# Engineering an antibody Fv against a BON domain-containing protein

The target is a BON domain-containing protein from Pedobacter sp. PACM 27299.

Target sequence: MKTDEEIRKEVILAIQGEPILNQTELNVVVKDGIVTMMGTVNSSSKKFSAWRIAAGIQSVRAVELEIIVLPALNVNKGDDIKRFF

Starting Fv, numbered sequentially along each chain: VH: DVQLQESGPSLVKPSQTLSLTCSVTGDSISRRIWSWIRKFPGNRLEYMGYVLPTGVTDYNPSLKSRISITRDTSKNQYYLDLNSVTTEDTATYYCANGSLRYWGQGTLVTVSA VL: DIVLTQSPATLSVTPGNSVSLSCRASQSIGPFLHWYQQKSHESPRLLIKYVKSLASGIPSRFRGRGRGTRFRLSINSVETEDFGMYFCQQDYDDHQTFGGGTKLEIK

Backbone model:
Amino acid sequence: MKTDEEIRKEVILAIQGEPILNQTELNVVVKDGIVTMMGTVNSSSKKFSAWRIAAGIQSVRAVELEIIVLPALNVNKGDDIKRFF
Amino acid sequence: DVQLQESGPSLVKPSQTLSLTCSVTGDSISRRIWSWIRKFPGNRLEYMGYVLPTGVTDYNPSLKSRISITRDTSKNQYYLDLNSVTTEDTATYYCANGSLRYWGQGTLVTVSA
Amino acid sequence: DIVLTQSPATLSVTPGNSVSLSCRASQSIGPFLHWYQQKSHESPRLLIKYVKSLASGIPSRFRGRGRGTRFRLSINSVETEDFGMYFCQQDYDDHQTFGGGTKLEIK
Repeated sequence: MKTDEEIRKEVILAIQGEPILNQTELNVVVKDGIVTMMGTVNSSSKKFSAWRIAAGIQSVRAVELEIIVLPALNVNKGDDIKRFF
Repeated sequence: DVQLQESGPSLVKPSQTLSLTCSVTGDSISRRIWSWIRKFPGNRLEYMGYVLPTGVTDYNPSLKSRISITRDTSKNQYYLDLNSVTTEDTATYYCANGSLRYWGQGTLVTVSA
Repeated sequence: DIVLTQSPATLSVTPGNSVSLSCRASQSIGPFLHWYQQKSHESPRLLIKYVKSLASGIPSRFRGRGRGTRFRLSINSVETEDFGMYFCQQDYDDHQTFGGGTKLEIK
């Protein structure tokens, strides 16, 4: 049975390995097998990819996304969006 | 455990600004996304907008010229201002977190002359 | 905006029987369809996230299914505490929307 920290590391590695999410910064928290991901993405496809990654990991009991889709997201205006988590 | 509580006037006159406060306990408001939702007579729900941990906001396009969501992290509160109200803004107003898992109890605001 | 159309508007049921509520999206929304219950003078209560994932504390008689544009909430063996309004909600894009609701009432 995977611990919360093992699940968290697996989610982070899977996000890092997904090309569509390469430039996306998502904060990942795991508690009692519940994966929470927080942040913003500039397309629904990226939000869907993040959900699919977390939902596909064994030992995950539930997925919670606090991810906002912002199509006009300007990742070069500053660090506040990238670091708010 | 996260708890939210709306407060503000229950009656507002047309053309005035509707101002509501959401008080949050059990978490710091600087760490989550926070939202306002309203329910009209007839049970229609409308998502109004949100504020990010960074203070960045985005709003329902139907409200964009009239709505402002702000916060005071030292009081652990966030706010709704809706300008130039009409009777069509009569609704129960809810604060909630970004994923809509935690909700306040709701406050009915009536807009009437 | 993505329109969610719920049907029926009102559903009458005798406790102990099972029901199914429909939510149709105007475009594909992936798994980003969620269900809420709201009883009179209460706040909405989360039932199901991502089509089929039960929220904490929700009884297993509630079940969600669907994909793409067609979604359903089923309640197996309705109990008296289940009467009230049911809403679907989507957060697929940047403009979250709710369905118009289904009222579940005693027959």

All structures and binding effects described here are computed predictions, and none has been measured.

## Step 1

Light Pro31→Lys and light Tyr92→Asn together are predicted to be very harmful, so the starting design remains the running best. Lys31 still lies against target Phe48 and Trp51, as the proline does. Asn92, however, gives up the tyrosine's packing and backbone hydrogen bond with target Ser44, and light Phe32 loses contact with target Trp51. The aromatic face of this target helix may be poorly served by the more polar pair.

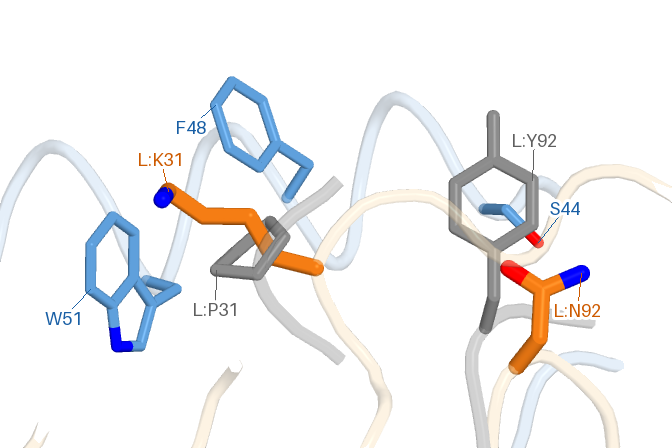
Light Pro31→Lys and Tyr92→Asn near target Ser44, Phe48 and Trp51, with old side chains gray, new ones orange and target residues blue. The close-ups each come from a single predicted structure, whose polar contacts are dashed; only those that persist from model to model count as bonds in the text.

## Step 2

With light Tyr92→Trp and light Asp94→Asn, predicted affinity rises, and both replacements enter the running best. Trp92 keeps the packing and backbone hydrogen bond with target Ser44 and also reaches target Phe48. Position 94 trades its contact with target Pro71 for a faint touch on Ile68 and Val69. Wider coverage of the helix by the indole ring is a plausible source of the gain, although the two replacements are not tested apart.

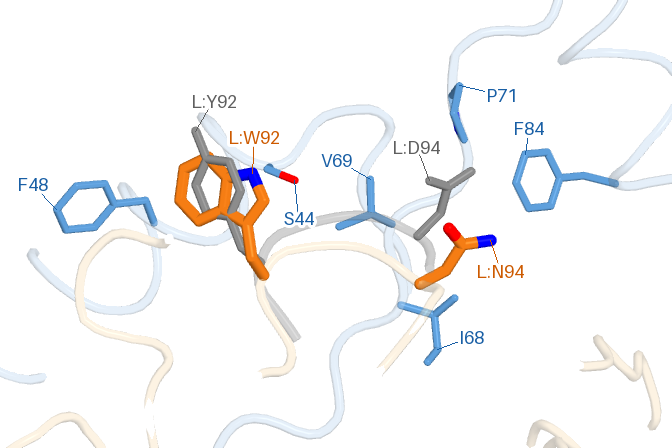
Light Tyr92→Trp and Asp94→Asn with target Ser44, Phe48, Ile68, Val69 and Pro71.

## Step 3

Heavy Ser99→Leu with light Asp91→Phe is expected to reduce affinity greatly, and neither is kept. In the running best, Ser99 hydrogen-bonds to target Glu64, while Asp91 holds target Lys47 through a salt bridge and a backbone hydrogen bond. The variant cannot be placed reliably on the target, so its contacts are unknown. Setting larger, nonpolar side chains opposite two charged residues is a possible cause.

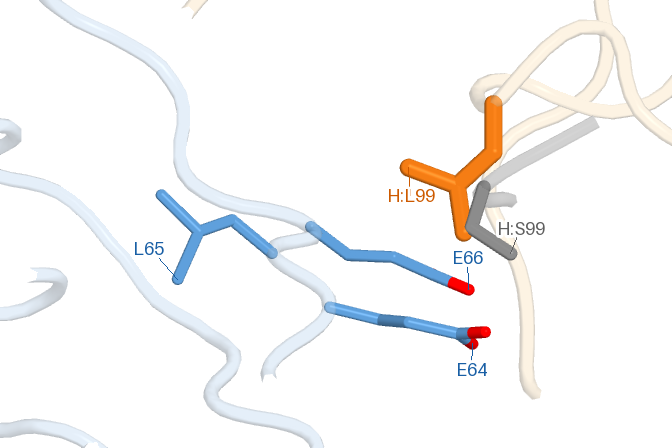
Heavy Ser99→Leu with target Glu64, Leu65 and Glu66.

## Step 4

After heavy Tyr50→Leu and light Phe32→Trp, predicted affinity falls sharply, and the running best stands. Leu50 retains the contact with target Ile68. Trp32 retains those with target Lys47, Phe48, Trp51 and Leu65 and adds a hydrogen bond to Ser44. Further contacts form elsewhere, but light Trp92 leaves target Phe48 and heavy Ser99 loses its bond to target Glu64. The larger ring may crowd its neighbors, though the contacts do not clearly explain so large a loss.

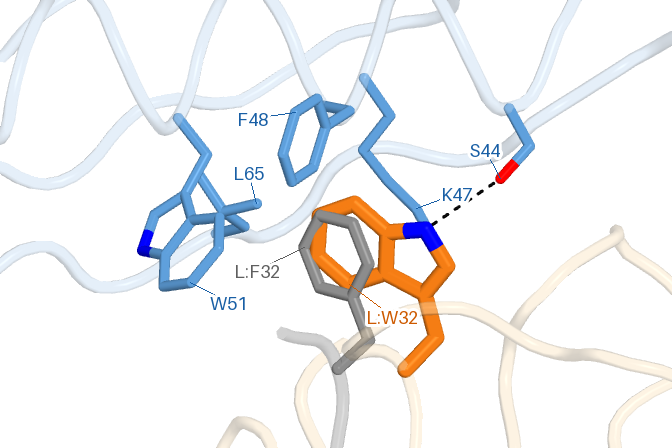
Light Phe32→Trp among target Ser44, Lys47, Phe48, Trp51 and Leu65.

## Step 5

Heavy Arg32→Lys and heavy Ile33→Glu reduce predicted binding and are discarded. Arg32 forms a salt bridge with target Glu66, whereas Lys32 finds no lasting partner despite its equal charge. Ile33 rests against target Glu66 and Ile68, which Glu33 only grazes, and heavy Asn97 loses its hydrogen bond to Glu66. A carboxylate is probably ill suited to a site between an acidic residue and a hydrophobic one.

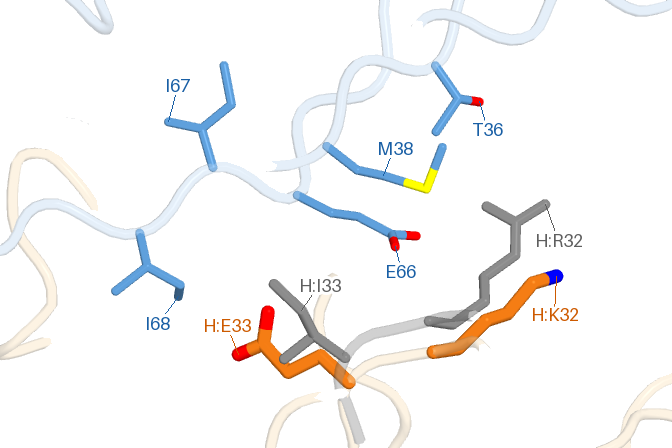
Heavy Arg32→Lys and Ile33→Glu near target Glu66, Ile67 and Ile68.

## Step 6

Pairing light Phe32→Trp with light Tyr50→Phe is predicted to be strongly harmful, so the running best is retained. The original rings together cover target Lys47, Phe48, Trp51 and Leu65, and Tyr50 hydrogen-bonds to the Leu65 backbone. No dependable model of the new complex emerges. Trp32 has now appeared in two large losses, which suggests, without proving, that it is too bulky here.

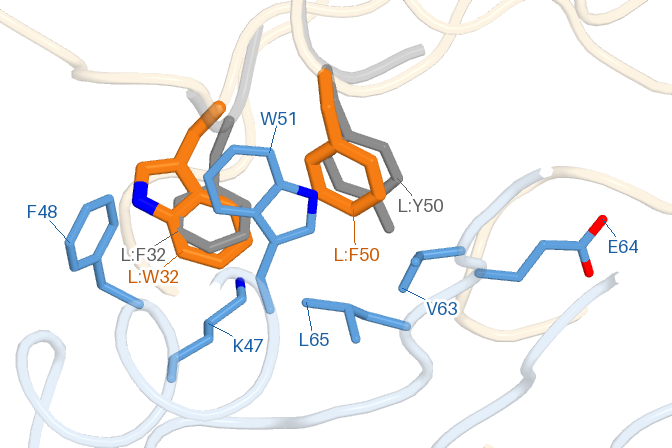
Light Phe32→Trp and Tyr50→Phe with target Lys47, Phe48, Trp51 and Leu65.

## Step 7

Heavy Thr54→Asn and heavy Gly98→Tyr are expected to enhance affinity, and both join the running best. Thr54 has no stable contact, while Asn54 lies against target Phe84. Gly98 scarcely reaches target Glu66, while Tyr98 covers both Glu66 and Ile68. Heavy Arg32 also gains packing against target Glu66, as do heavy Ile33 and Pro53 against target Phe85.

Two polar links disappear: the hydrogen bond from heavy Asn97 to target Glu66 and the salt bridge from light Asp91 to target Lys47. The pair's added packing appears to outweigh them.

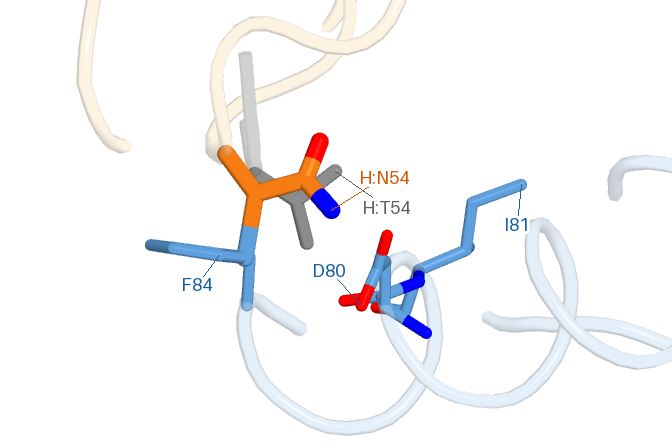
Heavy Thr54→Asn near target Asp80, Ile81 and Phe84, with the old binder superimposed on the new pose.

## Step 8

Light Tyr50→Met and light Asn94→Ser lower predicted affinity steeply and are not carried forward. Met50 still touches target Trp51 but lacks the hydrogen bond to the Leu65 backbone. Ser94 preserves the asparagine's bond to the backbone of target Val69 but not its packing there. Heavy Ile33 also parts from target Phe85. One reading is that a flexible methionine substitutes poorly for a flat ring beside Trp51, although the shorter serine may share the cost.

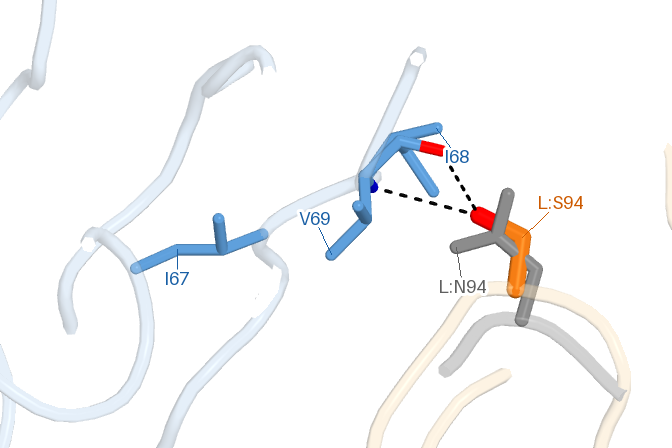
Light Asn94→Ser beside target Ile67, Ile68 and Val69.

## Step 9

With heavy Leu52→Trp and heavy Pro53→Phe, predicted binding is essentially unchanged, and the running best stays. Leu52 only brushes target Ile68, Ile81 and Phe85, whereas Trp52 presses against all three as well as Gly39 and Thr40. Phe53 keeps target Phe84 and exchanges Phe85 for Ile81, while heavy Ile33 loses Phe85. This region seems to have room for large rings, but a wider footprint brings no predicted advantage.

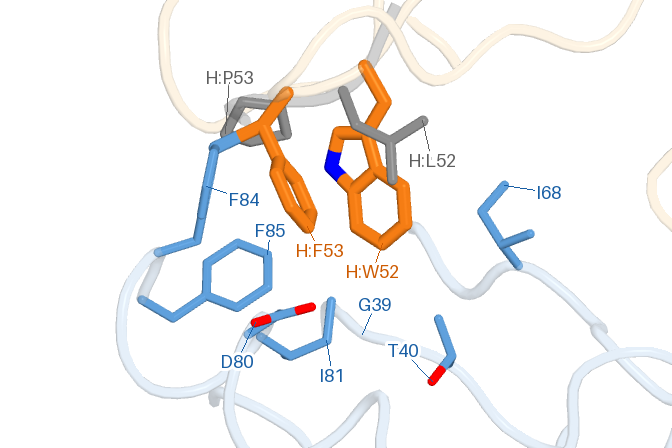
Heavy Leu52→Trp and Pro53→Phe among target Gly39, Thr40, Ile68, Ile81, Phe84 and Phe85.

## Step 10

Heavy Leu52→Val and heavy Arg101→Lys are predicted to be harmless, but offer no gain and are not adopted. Val52 swaps the leucine's marginal contacts for packing against target Phe84. Lys101 maintains the salt bridge to target Glu64 without the arginine's packing. Heavy Tyr98 loses contact with target Glu66, and heavy Ser99 its hydrogen bond to target Glu64, so neither interaction appears indispensable.

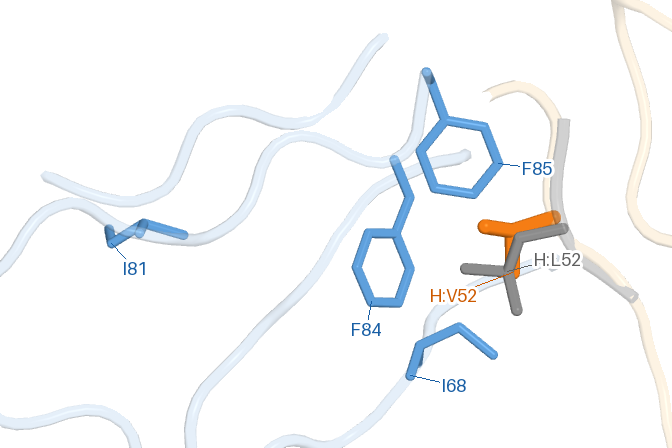
Heavy Leu52→Val with target Ile68, Ile81, Phe84 and Phe85.

## Step 11

When heavy Ser99→Lys is combined with light Pro31→Gly, predicted binding is greatly reduced, and both are set aside. Lys99 turns the hydrogen bond with target Glu64 into a salt bridge, and heavy residues 56 to 58 gain contacts with target Lys77 and Asp80. However, Gly31 loses nearly all of the proline's packing against target Phe48 and Trp51. Heavy Arg32 also releases target Glu66, and heavy Ile33 target Phe85. The new salt bridges apparently cannot repay these losses.

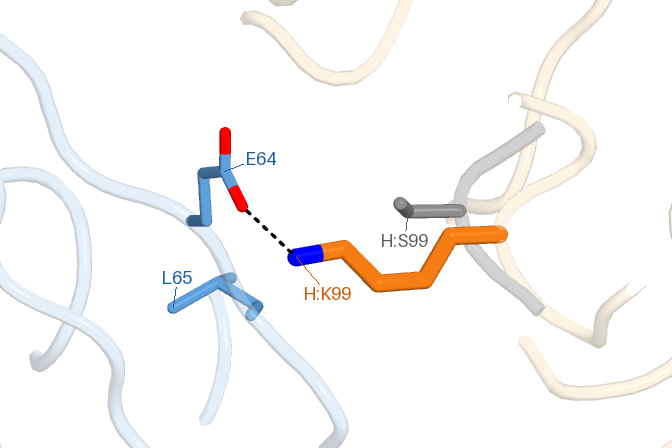
Heavy Ser99→Lys beside target Glu64 and Leu65.

## Step 12

Heavy Asn54→Tyr and light Phe32→Leu leave predicted affinity about level, so the running best is unaltered. Tyr54 extends the contact with target Phe84 across Lys82 to Phe85. Leu32 keeps target Lys47 but loses Phe48 and Leu65. Meanwhile light Tyr50 settles against target Leu65, and heavy Val56 against target Phe84. A gain at one site may offset a loss at the other, or both replacements may be neutral.

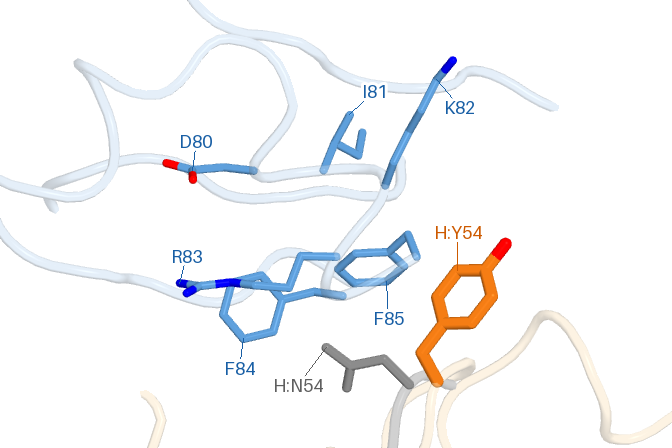
Heavy Asn54→Tyr alongside target Lys82, Arg83, Phe84 and Phe85.

## Step 13

Light Tyr50→Trp with light Asp93→Arg is expected to reduce affinity severely, and the pair is dropped. Trp50 contacts target Val63 and Leu65 in addition to Trp51, but makes no hydrogen bond to the Leu65 backbone. Asp93 only skims target Ser44 and Lys47, and Arg93 only Ser44. Light Asn94 loses its packing against target Val69. These modest changes leave the loss largely unexplained. The indole may fit awkwardly, or a positive charge may be unwelcome near target Lys47.

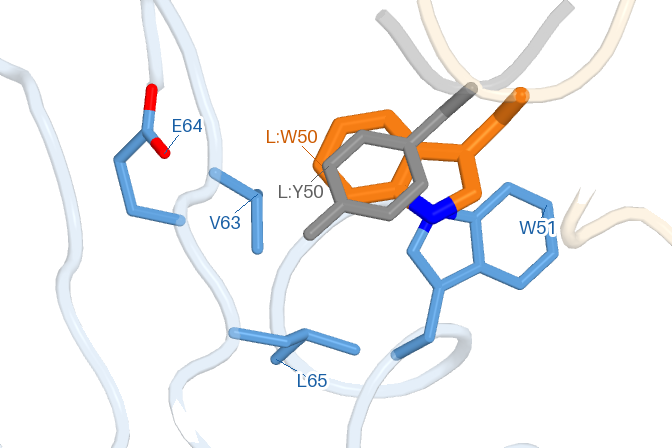
Light Tyr50→Trp with target Trp51, Val63, Glu64 and Leu65.

## Step 14

Following heavy Asp58→Thr and light Asn94→Gln, predicted binding is much the same, and neither replacement is retained. Position 58 has no persistent target contact in either form. Gln94 loses the hydrogen bond to the backbone of target Val69 and sits loosely by Val69, Leu70 and Pro71. Light Asp91 regains its salt bridge to target Lys47, and heavy Val56 meets target Phe84. The Val69 bond therefore seems either minor or readily compensated.

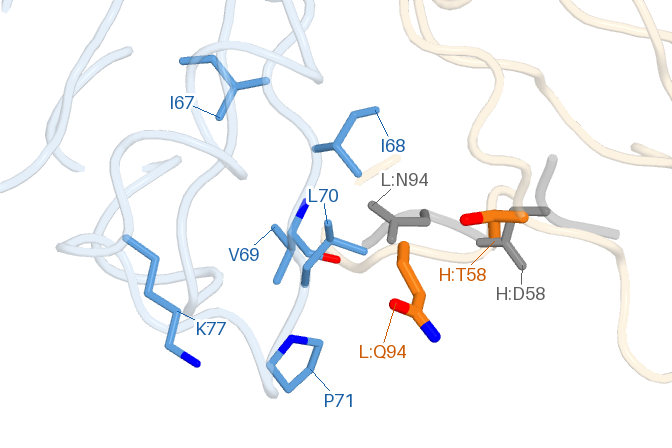
Light Asn94→Gln and heavy Asp58→Thr with target Val69, Leu70, Pro71 and Lys77.

## Step 15

Heavy Tyr98→Phe and heavy Arg101→Asp are predicted to be roughly neutral, leaving the running best in place. Phe98 covers target Glu66 and Ile68 as the tyrosine does, suggesting that the ring matters more than its hydroxyl. Asp101 replaces the salt bridge to target Glu64 with a nearby like charge. Heavy Pro53 loses target Phe85, and the hydrogen bonds to target Glu64 and Leu65 disappear. New links from heavy Asp58 to target Lys77 and from light Tyr50 to the target Val63 backbone may compensate.

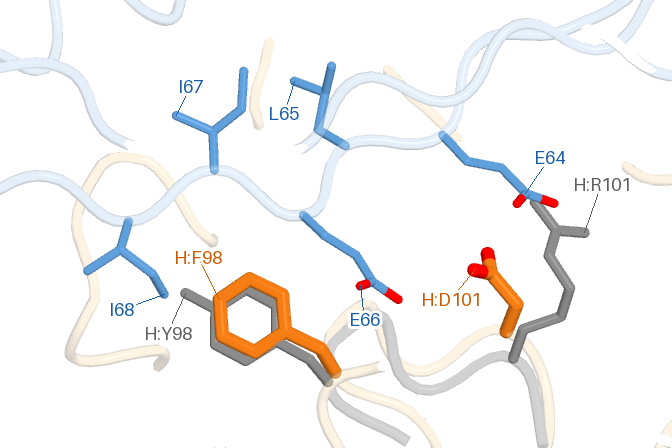
Heavy Tyr98→Phe and Arg101→Asp near target Glu64, Glu66 and Ile68.

## Step 16

With heavy Thr57→Arg and light Tyr50→Phe, predicted affinity holds about steady, and the running best is kept. Neither residue at position 57 engages the target consistently. Phe50 cannot hydrogen-bond to the backbone of target Leu65, but it lies against Trp51, Val63 and Leu65. Heavy Ile33 loses target Phe85. A six-membered ring at light 50 thus appears sufficient without the hydroxyl, which strengthens the suspicion against light Trp32 in step 6.

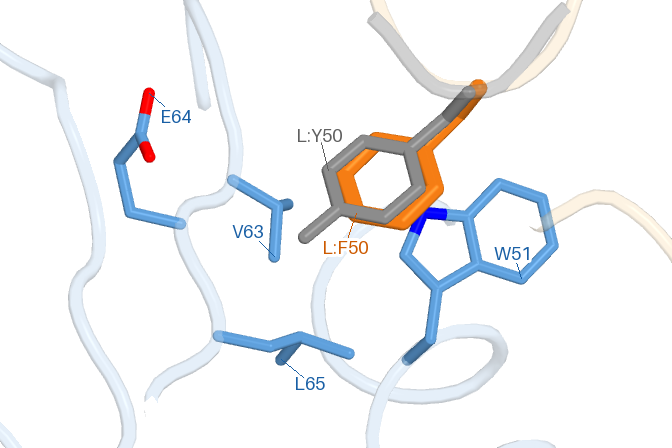
Light Tyr50→Phe with target Trp51, Val63, Glu64 and Leu65.

## The final design

The overall best is the design from step 7. It carries light Tyr92→Trp and Asp94→Asn with heavy Thr54→Asn and Gly98→Tyr. Its predicted binding is greatly improved over the start, and its interface is modelled with confidence.

Final sequence: VH: DVQLQESGPSLVKPSQTLSLTCSVTGDSISRRIWSWIRKFPGNRLEYMGYVLPNGVTDYNPSLKSRISITRDTSKNQYYLDLNSVTTEDTATYYCANYSLRYWGQGTLVTVSA VL: DIVLTQSPATLSVTPGNSVSLSCRASQSIGPFLHWYQQKSHESPRLLIKYVKSLASGIPSRFRGRGRGTRFRLSINSVETEDFGMYFCQQDWDNHQTFGGGTKLEIK

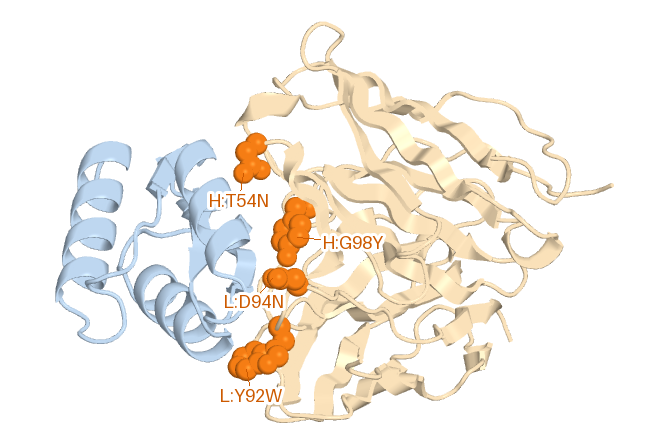
The final complex, with the target pale blue, the binder pale orange and side chains that differ from the start as orange spheres.

## What this target wants from a binder

Because the replacements come in pairs, preferences at single positions are inferences.

Around target Ser44, Lys47, Phe48 and Trp51, the predictions favor rings of suitable size: light Pro31, Phe32, Trp92 and either Tyr or Phe at light 50. Leucine is tolerated at light 32 alongside heavy Tyr54. Light Asp91 and Asn94 add hydrogen bonds to target Lys47 and Val69.

Along the target strand bearing Glu64, Glu66 and Ile68, the favored heavy chain has Arg32 paired with Glu66, hydrophobic packing from Ile33 and Tyr50, an aromatic ring at 98 and a small serine at 99. The charge at heavy 101 seems less important. Heavy Pro53 and Asn54 meet the target's Phe84 and Phe85 patch, where positions 52 to 54 accept larger rings without clear benefit.

The predictions disfavor pairs containing Lys or Gly at light 31, Trp at light 32, Met or Trp at light 50, Phe at light 91, Asn at light 92 or Arg at light 93. The same holds for Leu or Lys at heavy 99 and for heavy Lys32 with Glu33. Overall, they favor filling unused space beside target Phe48, Ile68 and Phe84 while preserving the shapes of side chains that already fit.